Mutations in a nanobody directed at a Prymnesiales ubiquitin-like protein

The target is a ubiquitin-like domain-containing protein from Prymnesiales, and the sequence used may be one domain of it.

Target sequence: MSGEDAAAPSDYLRVKRKRTTIFLYAELASDTVHDLRAKVNLITKVPTTDIRFFIDIAGEIALDEHKTLADQKIESDAILYMIYKKEGLEEWEEIDLDSKGAVEGEPQIG

The site comprises strands bearing Tyr12, Arg14, Lys16, Thr20, Thr21, Phe23 and Tyr25, together with loop residues that include Arg19, Asp77 and much of the C-terminal region.

Starting nanobody sequence: QVQLVESGGGLVQAGGSLRLSCAASGSTLSDYATGWYRQAPGKQRELVAAIDNNGNLIYADSVKGRFTLSRDNAKNTVYLQMNSLKPEDTAVYYCNVDLSPDYWGQGTQVTVSS

In silico complex, binder last:
Amino acid sequence: MSGEDAAAPSDYLRVKRKRTTIFLYAELASDTVHDLRAKVNLITKVPTTDIRFFIDIAGEIALDEHKTLADQKIESDAILYMIYKKEGLEEWEEIDLDSKGAVEGEPQIG
Amino acid sequence: QVQLVESGGGLVQAGGSLRLSCAASGSTLSDYATGWYRQAPGKQRELVAAIDNNGNLIYADSVKGRFTLSRDNAKNTVYLQMNSLKPEDTAVYYCNVDLSPDYWGQGTQVTVSS
Repeated sequence: MSGEDAAAPSDYLRVKRKRTTIFLYAELASDTVHDLRAKVNLITKVPTTDIRFFIDIAGEIALDEHKTLADQKIESDAILYMIYKKEGLEEWEEIDLDSKGAVEGEPQIG
Repeated sequence: QVQLVESGGGLVQAGGSLRLSCAASGSTLSDYATGWYRQAPGKQRELVAAIDNNGNLIYADSVKGRFTLSRDNAKNTVYLQMNSLKPEDTAVYYCNVDLSPDYWGQGTQVTVSS
């Protein structure tokens, strides 16, 4: 049997939200942001319309919806920052990777 | 602060087994994604195995079926059971707690001789 297309190692992304990280397998040359949302939905049950990804921790550079991951230079082991739409609101979370369930009125880490 | 202590590395013949341990203090490992990376001389560090907050496991293709990652929450320790070792598994193995910024152990050398 010919092995012309011997399988390459699987690519994956580190999708970070608050204190959690999801390791997502991805086909970088063909997957888009829509595909990533679907994968997160399968794991978390969060609706795809409530999921947003950014390349940067400041939340300023969103993934291009119309490009594959590879076309926008996303490589294996890349970190993506993910936020959800707040439950019942048209408002999104802010990126906060060190959230420990802090509640309003408790001391904040500066 | 988070501190990670790796152990269990060593010299082993091809086909042999080793069990790596990563014990943590200053953090509860089950609250974070944790796992093992490795780096061979002249190569980039690569993921070997990881477990996320929900218990989902991921393995590098090169180790699937031979390596098993497990977590003992009572001991706050992550293990990597490495079976059917090959010379190409030779590397420094690092424990990682996937925070921002990431926390890494000092590494433990695994050498597989033929």

Numbering is sequential along each chain and follows no antibody scheme. Binding has not been measured; all structures and outcomes here are computed predictions. Each candidate is made from, and compared with, the best design so far, called the template. The first template is the starting nanobody, which cannot be placed reliably on the target.

Candidate 1. The mutation is phenylalanine in place of Tyr32 in CDR1, a residue with no assignable contacts in the template. In predicted binding, Phe32 against the template is about a tie. The candidate also lacks a reliable placement, so the comparison says little about the tyrosine hydroxyl. The template is kept.

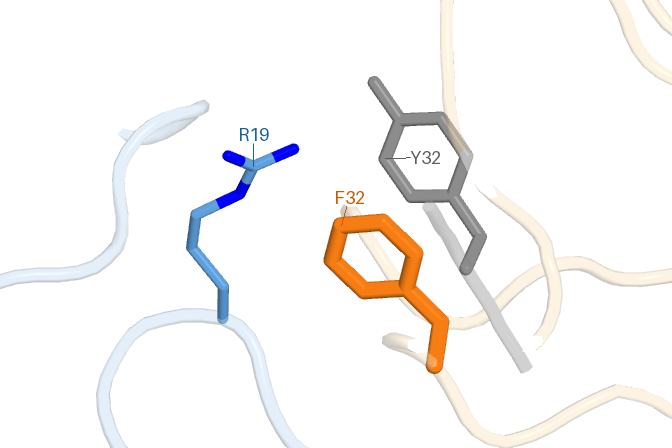
Phenylalanine in place of Tyr32 is shown near target Arg19, with the old side chain gray, the new one orange and the target residue blue. Only one of the repeated predictions is pictured each time, with dashes for its possible hydrogen bonds; the description keeps to bonds found in a majority of the models.

Candidate 2. CDR2 receives proline in place of Ala50, threonine in place of Ile58 and asparagine in place of Tyr59, none of which has defined contacts. This variant is predicted to lose affinity for the target and is set aside. Its position remains uncertain, so no contact explains the loss, although proline may disturb the nanobody's own strand.

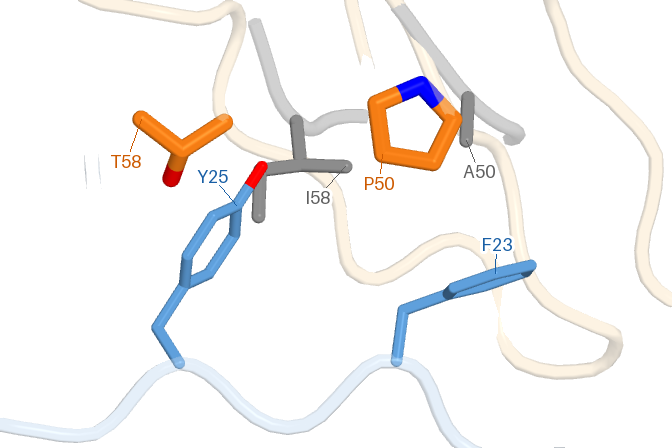
Threonine in place of Ile58 and proline in place of Ala50 are shown with target Phe23 and Tyr25.

Candidate 3. The mutations are aspartate in place of Asn54 in CDR2 and, in CDR3, glutamine in place of Asp98 and alanine in place of Leu99. The old residues have no defined partners. Once these changes are made, the predicted interaction is greatly strengthened, and the candidate becomes the template. A defined binding mode emerges, in which Gln98 hydrogen-bonds to target Arg14 and Lys16, makes a backbone hydrogen bond to Thr21 and lies against Thr21 and Phe23. Ala99 forms a backbone hydrogen bond to target Lys16, while Asp54 has no persistent contact. The contacts point to CDR3, but this comparison cannot divide the credit.

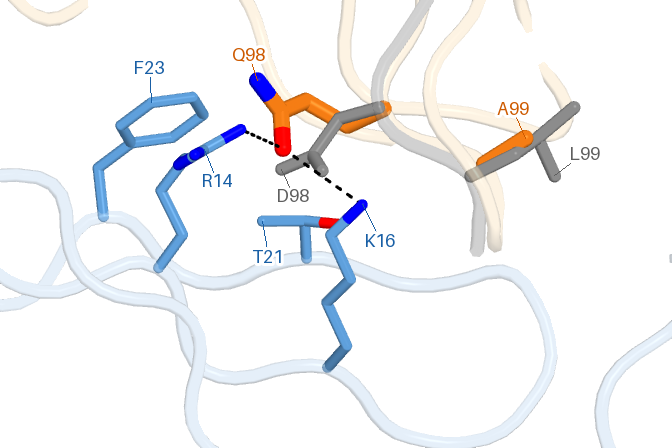
Glutamine in place of binder Asp98 and alanine in place of Leu99 are shown with target Arg14, Lys16, Thr21 and Phe23.

Candidate 4. This candidate has arginine in place of Asp52, glutamate in place of Gln98 and tyrosine in place of Asp102. In the template, Asp52 grazes target Thr21, while target Arg14 and Lys16 form hydrogen bonds with Gln98 and salt bridges with Asp102. In modelled binding, the advantage goes to the template by a wide margin. The candidate has no dependable placement. Removing two carboxylates and adding arginine near a basic patch may outweigh anything glutamate offers.

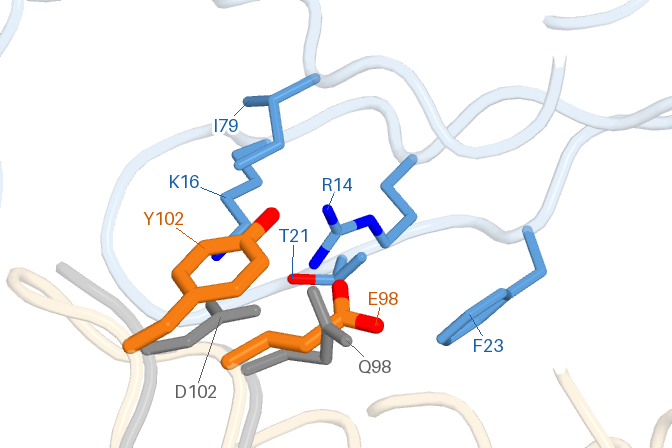
Glutamate in place of Gln98 and tyrosine in place of Asp102 are shown with target Arg14, Lys16, Thr21 and Phe23.

Candidate 5. The mutations are phenylalanine in place of Tyr32, glycine in place of Ala50 and arginine in place of Tyr59. Tyr32 rests against target Arg19 and Asp98, hydrogen-bonding to the latter; Ala50 meets target Phe23, and Tyr59 brushes target Tyr25. The variant is expected to lose much affinity and is dropped. The nanobody shifts, leaving Phe32 and Gly50 only marginally in contact with Arg19 and Phe23, respectively. Arg59 gains a backbone hydrogen bond to Tyr25, but binder Asp31 loses its salt bridge to Arg19. A looser hold by CDR1 plausibly contributes.

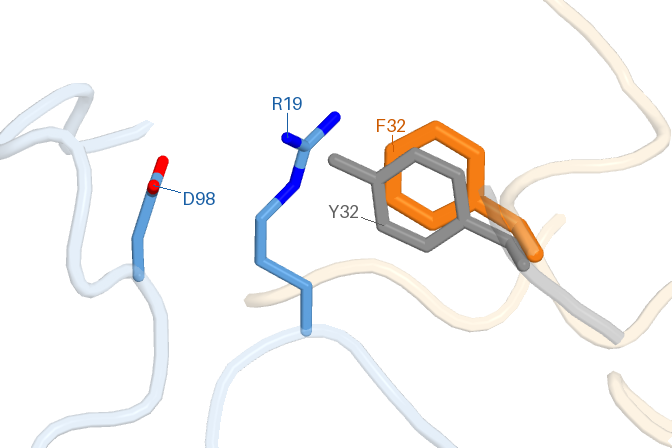
Phenylalanine in place of Tyr32 is shown with target Arg19 and Asp98.

Candidate 6. The sole mutation is aspartate in place of Gln98, which engages target Arg14, Lys16, Thr21 and Phe23. Once this reversion is made, the computed interaction is severely undermined, and Gln98 stays. The defined binding mode disappears. Although aspartate complements the charge of Arg14 and Lys16, it is probably too short to reproduce glutamine's combination of hydrogen bonding and packing.

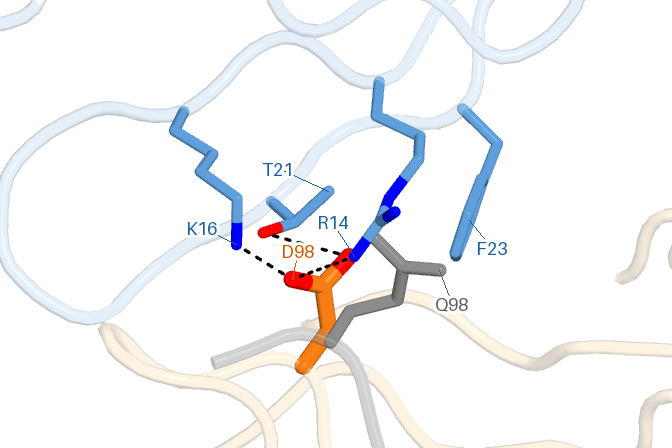
Aspartate in place of Gln98 is shown with target Arg14, Lys16, Thr21 and Phe23.

Candidate 7. Isoleucine in place of Asp31 accompanies aspartate in place of both Gln98 and Ser100. Asp31 pairs with target Arg19, Gln98 bonds to the basic patch, and Ser100 lies against target Leu97. Set against this candidate, the template holds a large advantage in predicted binding. No new contacts can be assigned. The mutation at position 98 is damaging enough alone, so the effects of the other two are unresolved.

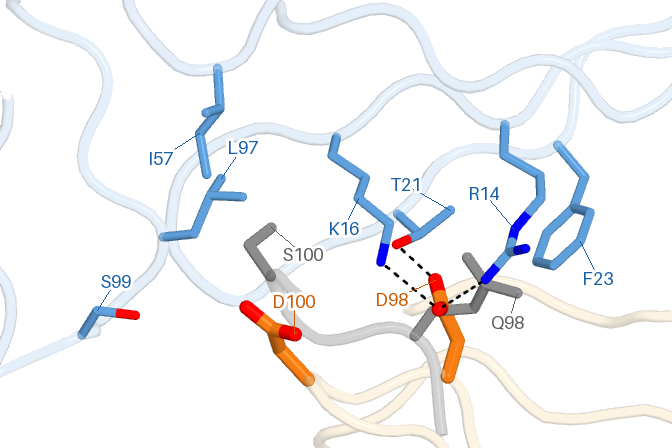
Aspartates in place of Gln98 and Ser100 are shown with target Arg14, Lys16, Phe23 and Leu97.

Candidate 8. CDR3 receives tryptophan in place of Pro101, which has no consistent contact with the target. The variant is predicted to lose a great deal of affinity and is discarded. It has no settled position, and the contacts do not explain the result. Proline may shape the loop that presents Gln98 and Asp102, or the indole may simply not fit.

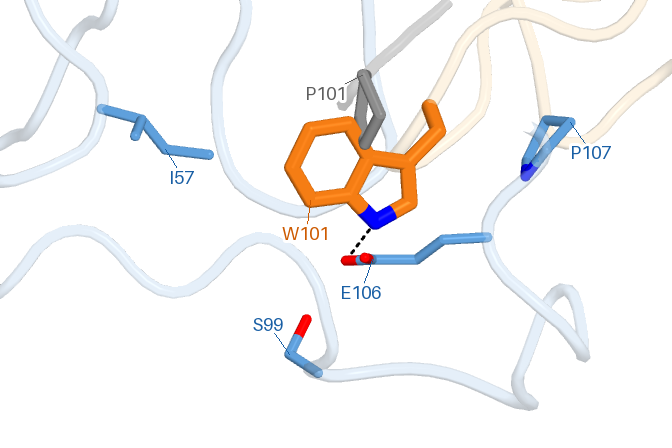
Tryptophan in place of Pro101 is shown with target Ile57, Ser99, Glu106 and Pro107.

Candidate 9. The mutations are aspartate in place of Asn53, proline in place of Ala99 and aspartate in place of Pro101. Asn53 touches target Thr20 and hydrogen-bonds to the Thr21 backbone, Ala99 has a backbone bond to target Lys16, and Pro101 has no steady partner. With these changes, the modelled interaction is greatly weakened, and the template stands. The candidate cannot be positioned reliably. Loss of the amide donor at position 53 and a reshaping of CDR3 by the relocated proline are both possible causes.

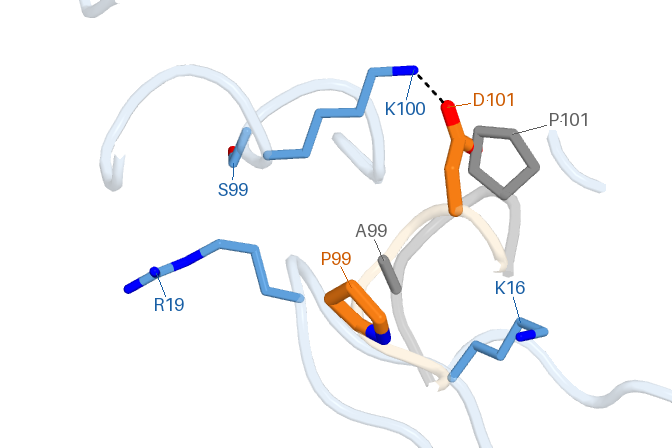
Proline in place of Ala99 and aspartate in place of Pro101 are shown with target Lys16, Arg19, Ser99 and Lys100.

Candidate 10. This candidate carries serine in place of Asn53, lysine in place of Tyr59 and serine in place of Asp102. On the target, Asn53 engages Thr20 and Thr21, Tyr59 skims Tyr25, and Asp102 pairs with Arg14 and Lys16. In computed binding, the advantage lies with the template. The nanobody moves, and Lys59 makes a backbone hydrogen bond to Tyr25, but Ser53 scarcely reaches Thr20 and Ser102 only grazes the basic pair. The new bond apparently cannot offset the polar contacts lost.

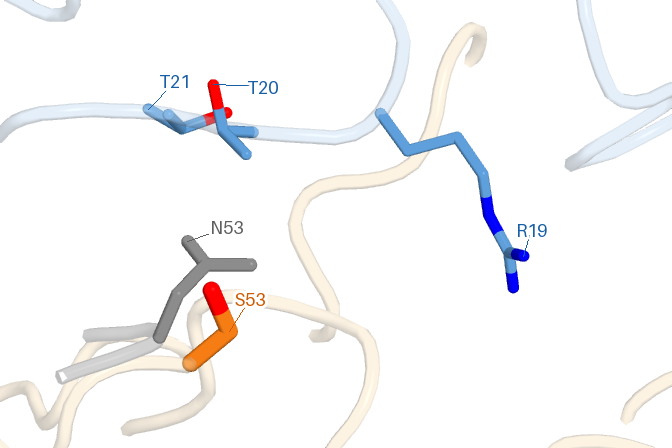
Serine in place of Asn53 is shown with target Arg19, Thr20 and Thr21.

Candidate 11. The mutation is glycine in place of Tyr32, which lies against target Arg19 and hydrogen-bonds to target Asp98. The variant is expected to lose affinity sharply, so tyrosine is retained. No reliable binding mode remains. The ring and hydroxyl probably anchor CDR1, and glycine may also loosen the loop. The tie in candidate 1 is compatible with this, since that template had no defined interface to lose.

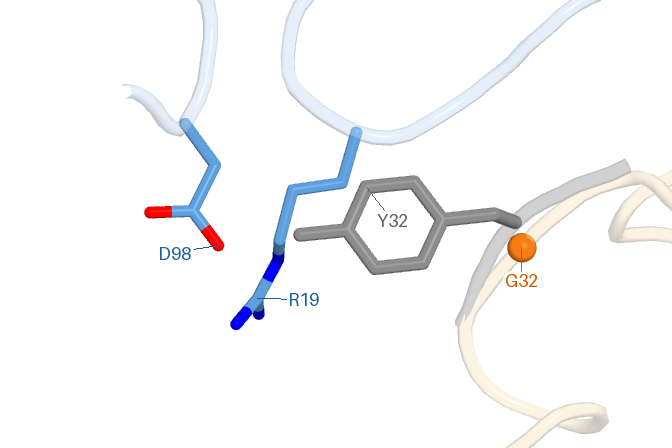
Glycine in place of Tyr32 is shown with target Arg19 and Asp98.

Candidate 12. The mutations are tyrosine in place of Asp31, valine in place of Ala50 and threonine in place of Asn53. The old residues contact target Arg19, Phe23 and the Thr20–Thr21 segment, respectively. Once they are replaced, the predicted interaction is undermined, and the template is kept. In a shifted complex, Tyr31 leans on Arg19 without a salt bridge, Val50 still meets Phe23, and Thr53 has no stable contact. Binder Asp61 also loses a hydrogen bond to target Ser10. Packing seems a poor substitute for these polar links.

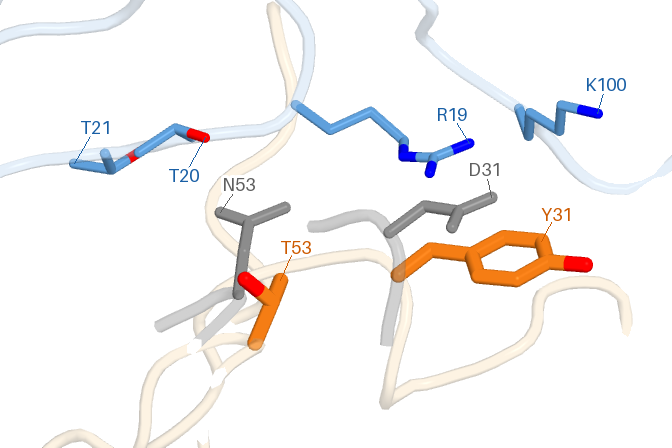
Threonine in place of Asn53 and tyrosine in place of Asp31 are shown with target Arg19, Thr20 and Thr21.

Candidate 13. Phenylalanine in place of Leu29 in CDR1 joins aspartate in place of Gln98 and glutamate in place of Ser100. Leu29 has no regular partner, Gln98 bonds to the basic patch, and Ser100 touches target Leu97. The comparison of predicted binding strongly favors the template. The candidate's placement is uncertain, as in candidate 6, and aspartate at position 98 could again account for the loss.

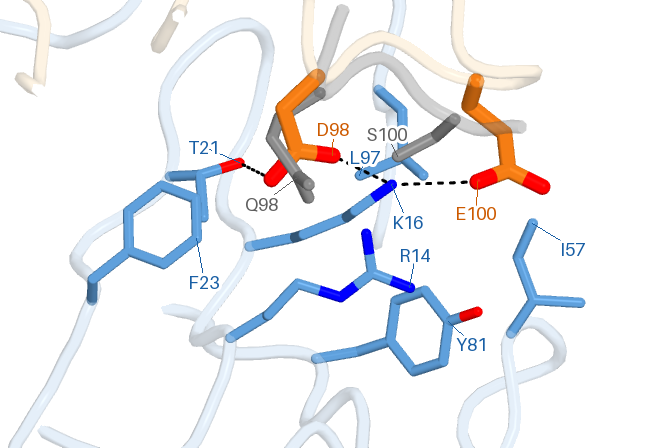
Aspartate in place of Gln98 and glutamate in place of Ser100 are shown with target Arg14, Lys16, Phe23 and Leu97.

Candidate 14. The mutations are serine in place of Asn53, lysine in place of Gln98 and phenylalanine in place of Ser100. Their target partners in the template include Thr20, the Arg14–Lys16 pair and Leu97, respectively. This variant is predicted to suffer a large loss of affinity and is not carried forward. Its contacts cannot be defined. Lysine cannot accept glutamine's hydrogen bonds and may be repelled by the basic pair, though its effect is not isolated.

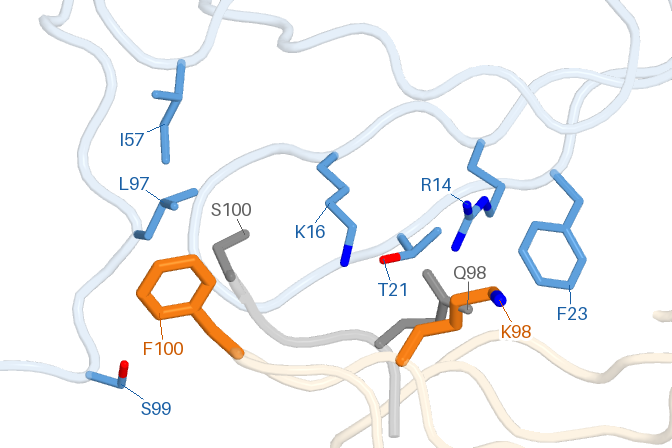
Lysine in place of Gln98 and phenylalanine in place of Ser100 are shown with target Arg14, Lys16, Phe23 and Leu97.

Candidate 15. CDR2 receives tyrosine in place of Asn53, which contacts target Thr20 and the backbone of Thr21. Once this mutation is made, the modelled interaction is weakened, and asparagine stays. Tyr53 still rests on Thr20 but makes no hydrogen bond to Thr21. This suggests that the value of asparagine lies in a compact amide able to bond to the target's main chain.

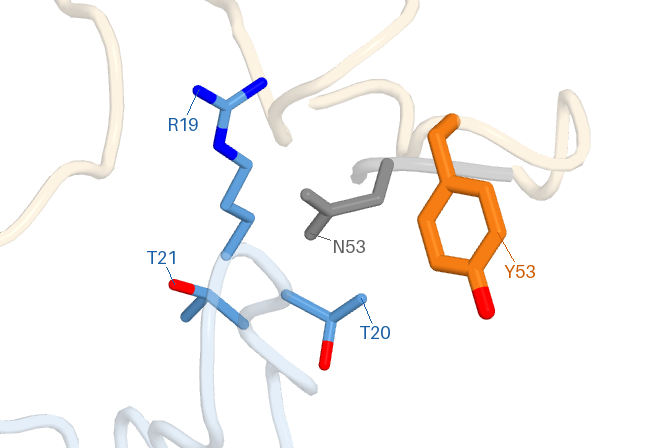
Tyrosine in place of Asn53 is shown with target Arg19, Thr20 and Thr21.

Candidate 16. The mutation is tryptophan in place of Gln98, which sits among target Arg14, Lys16, Thr21 and Phe23. In computed binding, Trp98 against the template is a large advantage to the template. No trustworthy complex results. Despite the nearby aromatic ring of Phe23, the indole is probably too bulky, and it lacks an acceptor for the basic side chains.

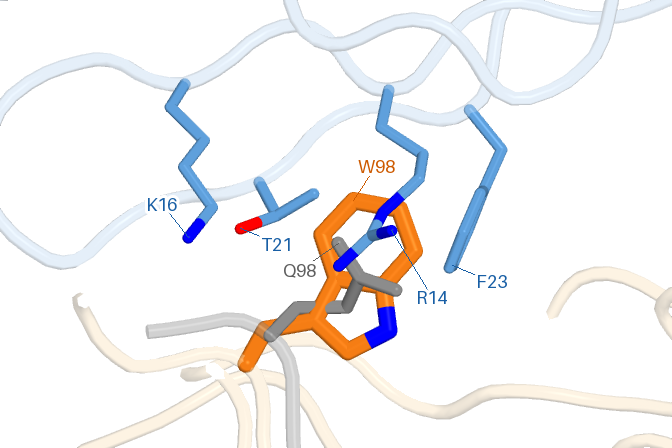
Tryptophan in place of Gln98 is shown with target Arg14, Lys16, Thr21 and Phe23.

Candidate 17. This candidate has arginine in place of Ala50, a small residue seated against target Phe23. It is expected to lose affinity heavily, and alanine is retained. The nanobody no longer has a defined position, plausibly because a long, charged side chain cannot be accommodated in a close nonpolar contact.

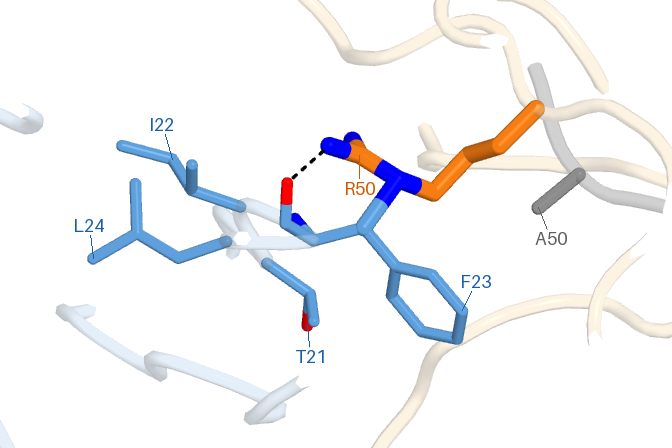
Arginine in place of Ala50 is shown with target Thr21, Ile22, Phe23 and Leu24.

Candidate 18. The mutations are phenylalanine in place of Tyr32, tyrosine in place of Ala33 and proline in place of Ile58. On the target, Tyr32 engages Arg19 and Asp98, Ala33 lightly touches Thr21 and Phe23, and Ile58 lies across Phe23 and Tyr25. With these replacements, the predicted interaction is severely undermined, and the template stands. No new contacts can be established. The missing hydroxyl, crowding at position 33 and backbone distortion by proline could each contribute.

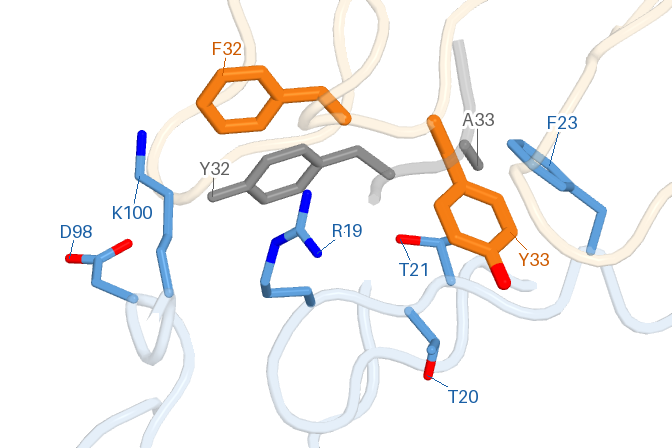
Phenylalanine in place of Tyr32 and tyrosine in place of Ala33 are shown with target Arg19, Thr21, Phe23 and Asp98.

Candidate 19. CDR2 receives methionine in place of Ile58, which contacts target Phe23 and Tyr25. In predicted binding, the advantage goes to the variant, which becomes the template. Met58 keeps both contacts and also reaches target Tyr12, probably because a longer, flexible chain adapts better to the aromatic cluster. Hydrogen bonds also appear elsewhere, from Tyr32 to target Arg19, from Tyr37 to target Arg14, and between the backbones of Ser100 and target Asp98.

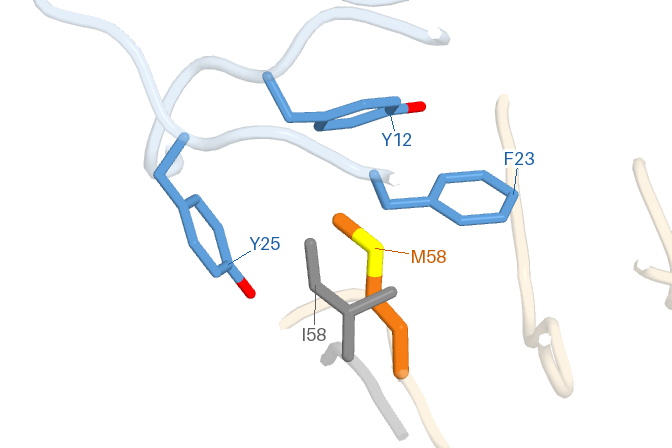
Methionine in place of Ile58 is shown with target Tyr12, Phe23 and Tyr25.

The best design overall is candidate 19, which carries Asp54, Gln98 and Ala99 from candidate 3 along with Met58. It is predicted to bind far better than the starting nanobody, with moderate confidence in the modelled interface.

Final nanobody sequence: QVQLVESGGGLVQAGGSLRLSCAASGSTLSDYATGWYRQAPGKQRELVAAIDNDGNLMYADSVKGRFTLSRDNAKNTVYLQMNSLKPEDTAVYYCNVQASPDYWGQGTQVTVSS

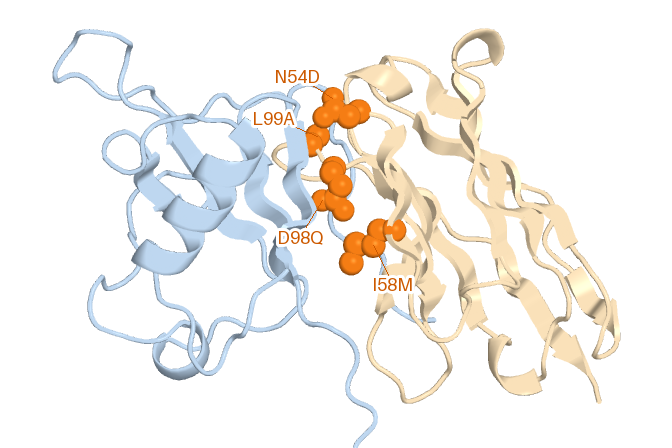
The whole final complex is shown with the target pale blue, the binder pale orange and the side chains that differ from the start as orange spheres.

At target Arg14 and Lys16, the predictions favor a neutral amide of glutamine's length at binder position 98 and a carboxylate at 102, supported by Tyr37 and the Ala99 backbone. Against target Tyr12, Phe23 and Tyr25, they favor nonpolar side chains: a flexible methionine at 58 and small residues at 33 and 50, alongside framework Leu47. Along target Arg19 to Thr21, they favor an acid at 31, tyrosine at 32 and asparagine at 53. Binder Pro101 meets target Ile57 in the final model, while binder Tyr94, Ser100, Tyr103 and Trp104 contact the target's C-terminal region.

Single mutations support the preferences at positions 32, 50, 53, 58, 98 and 101; the others rest on contacts or combined mutations. The predictions argue against charge or bulk at 98, arginine at 50, tryptophan at 101, and replacements that give up the polar contacts of Asp31, Tyr32, Asn53 or Asp102.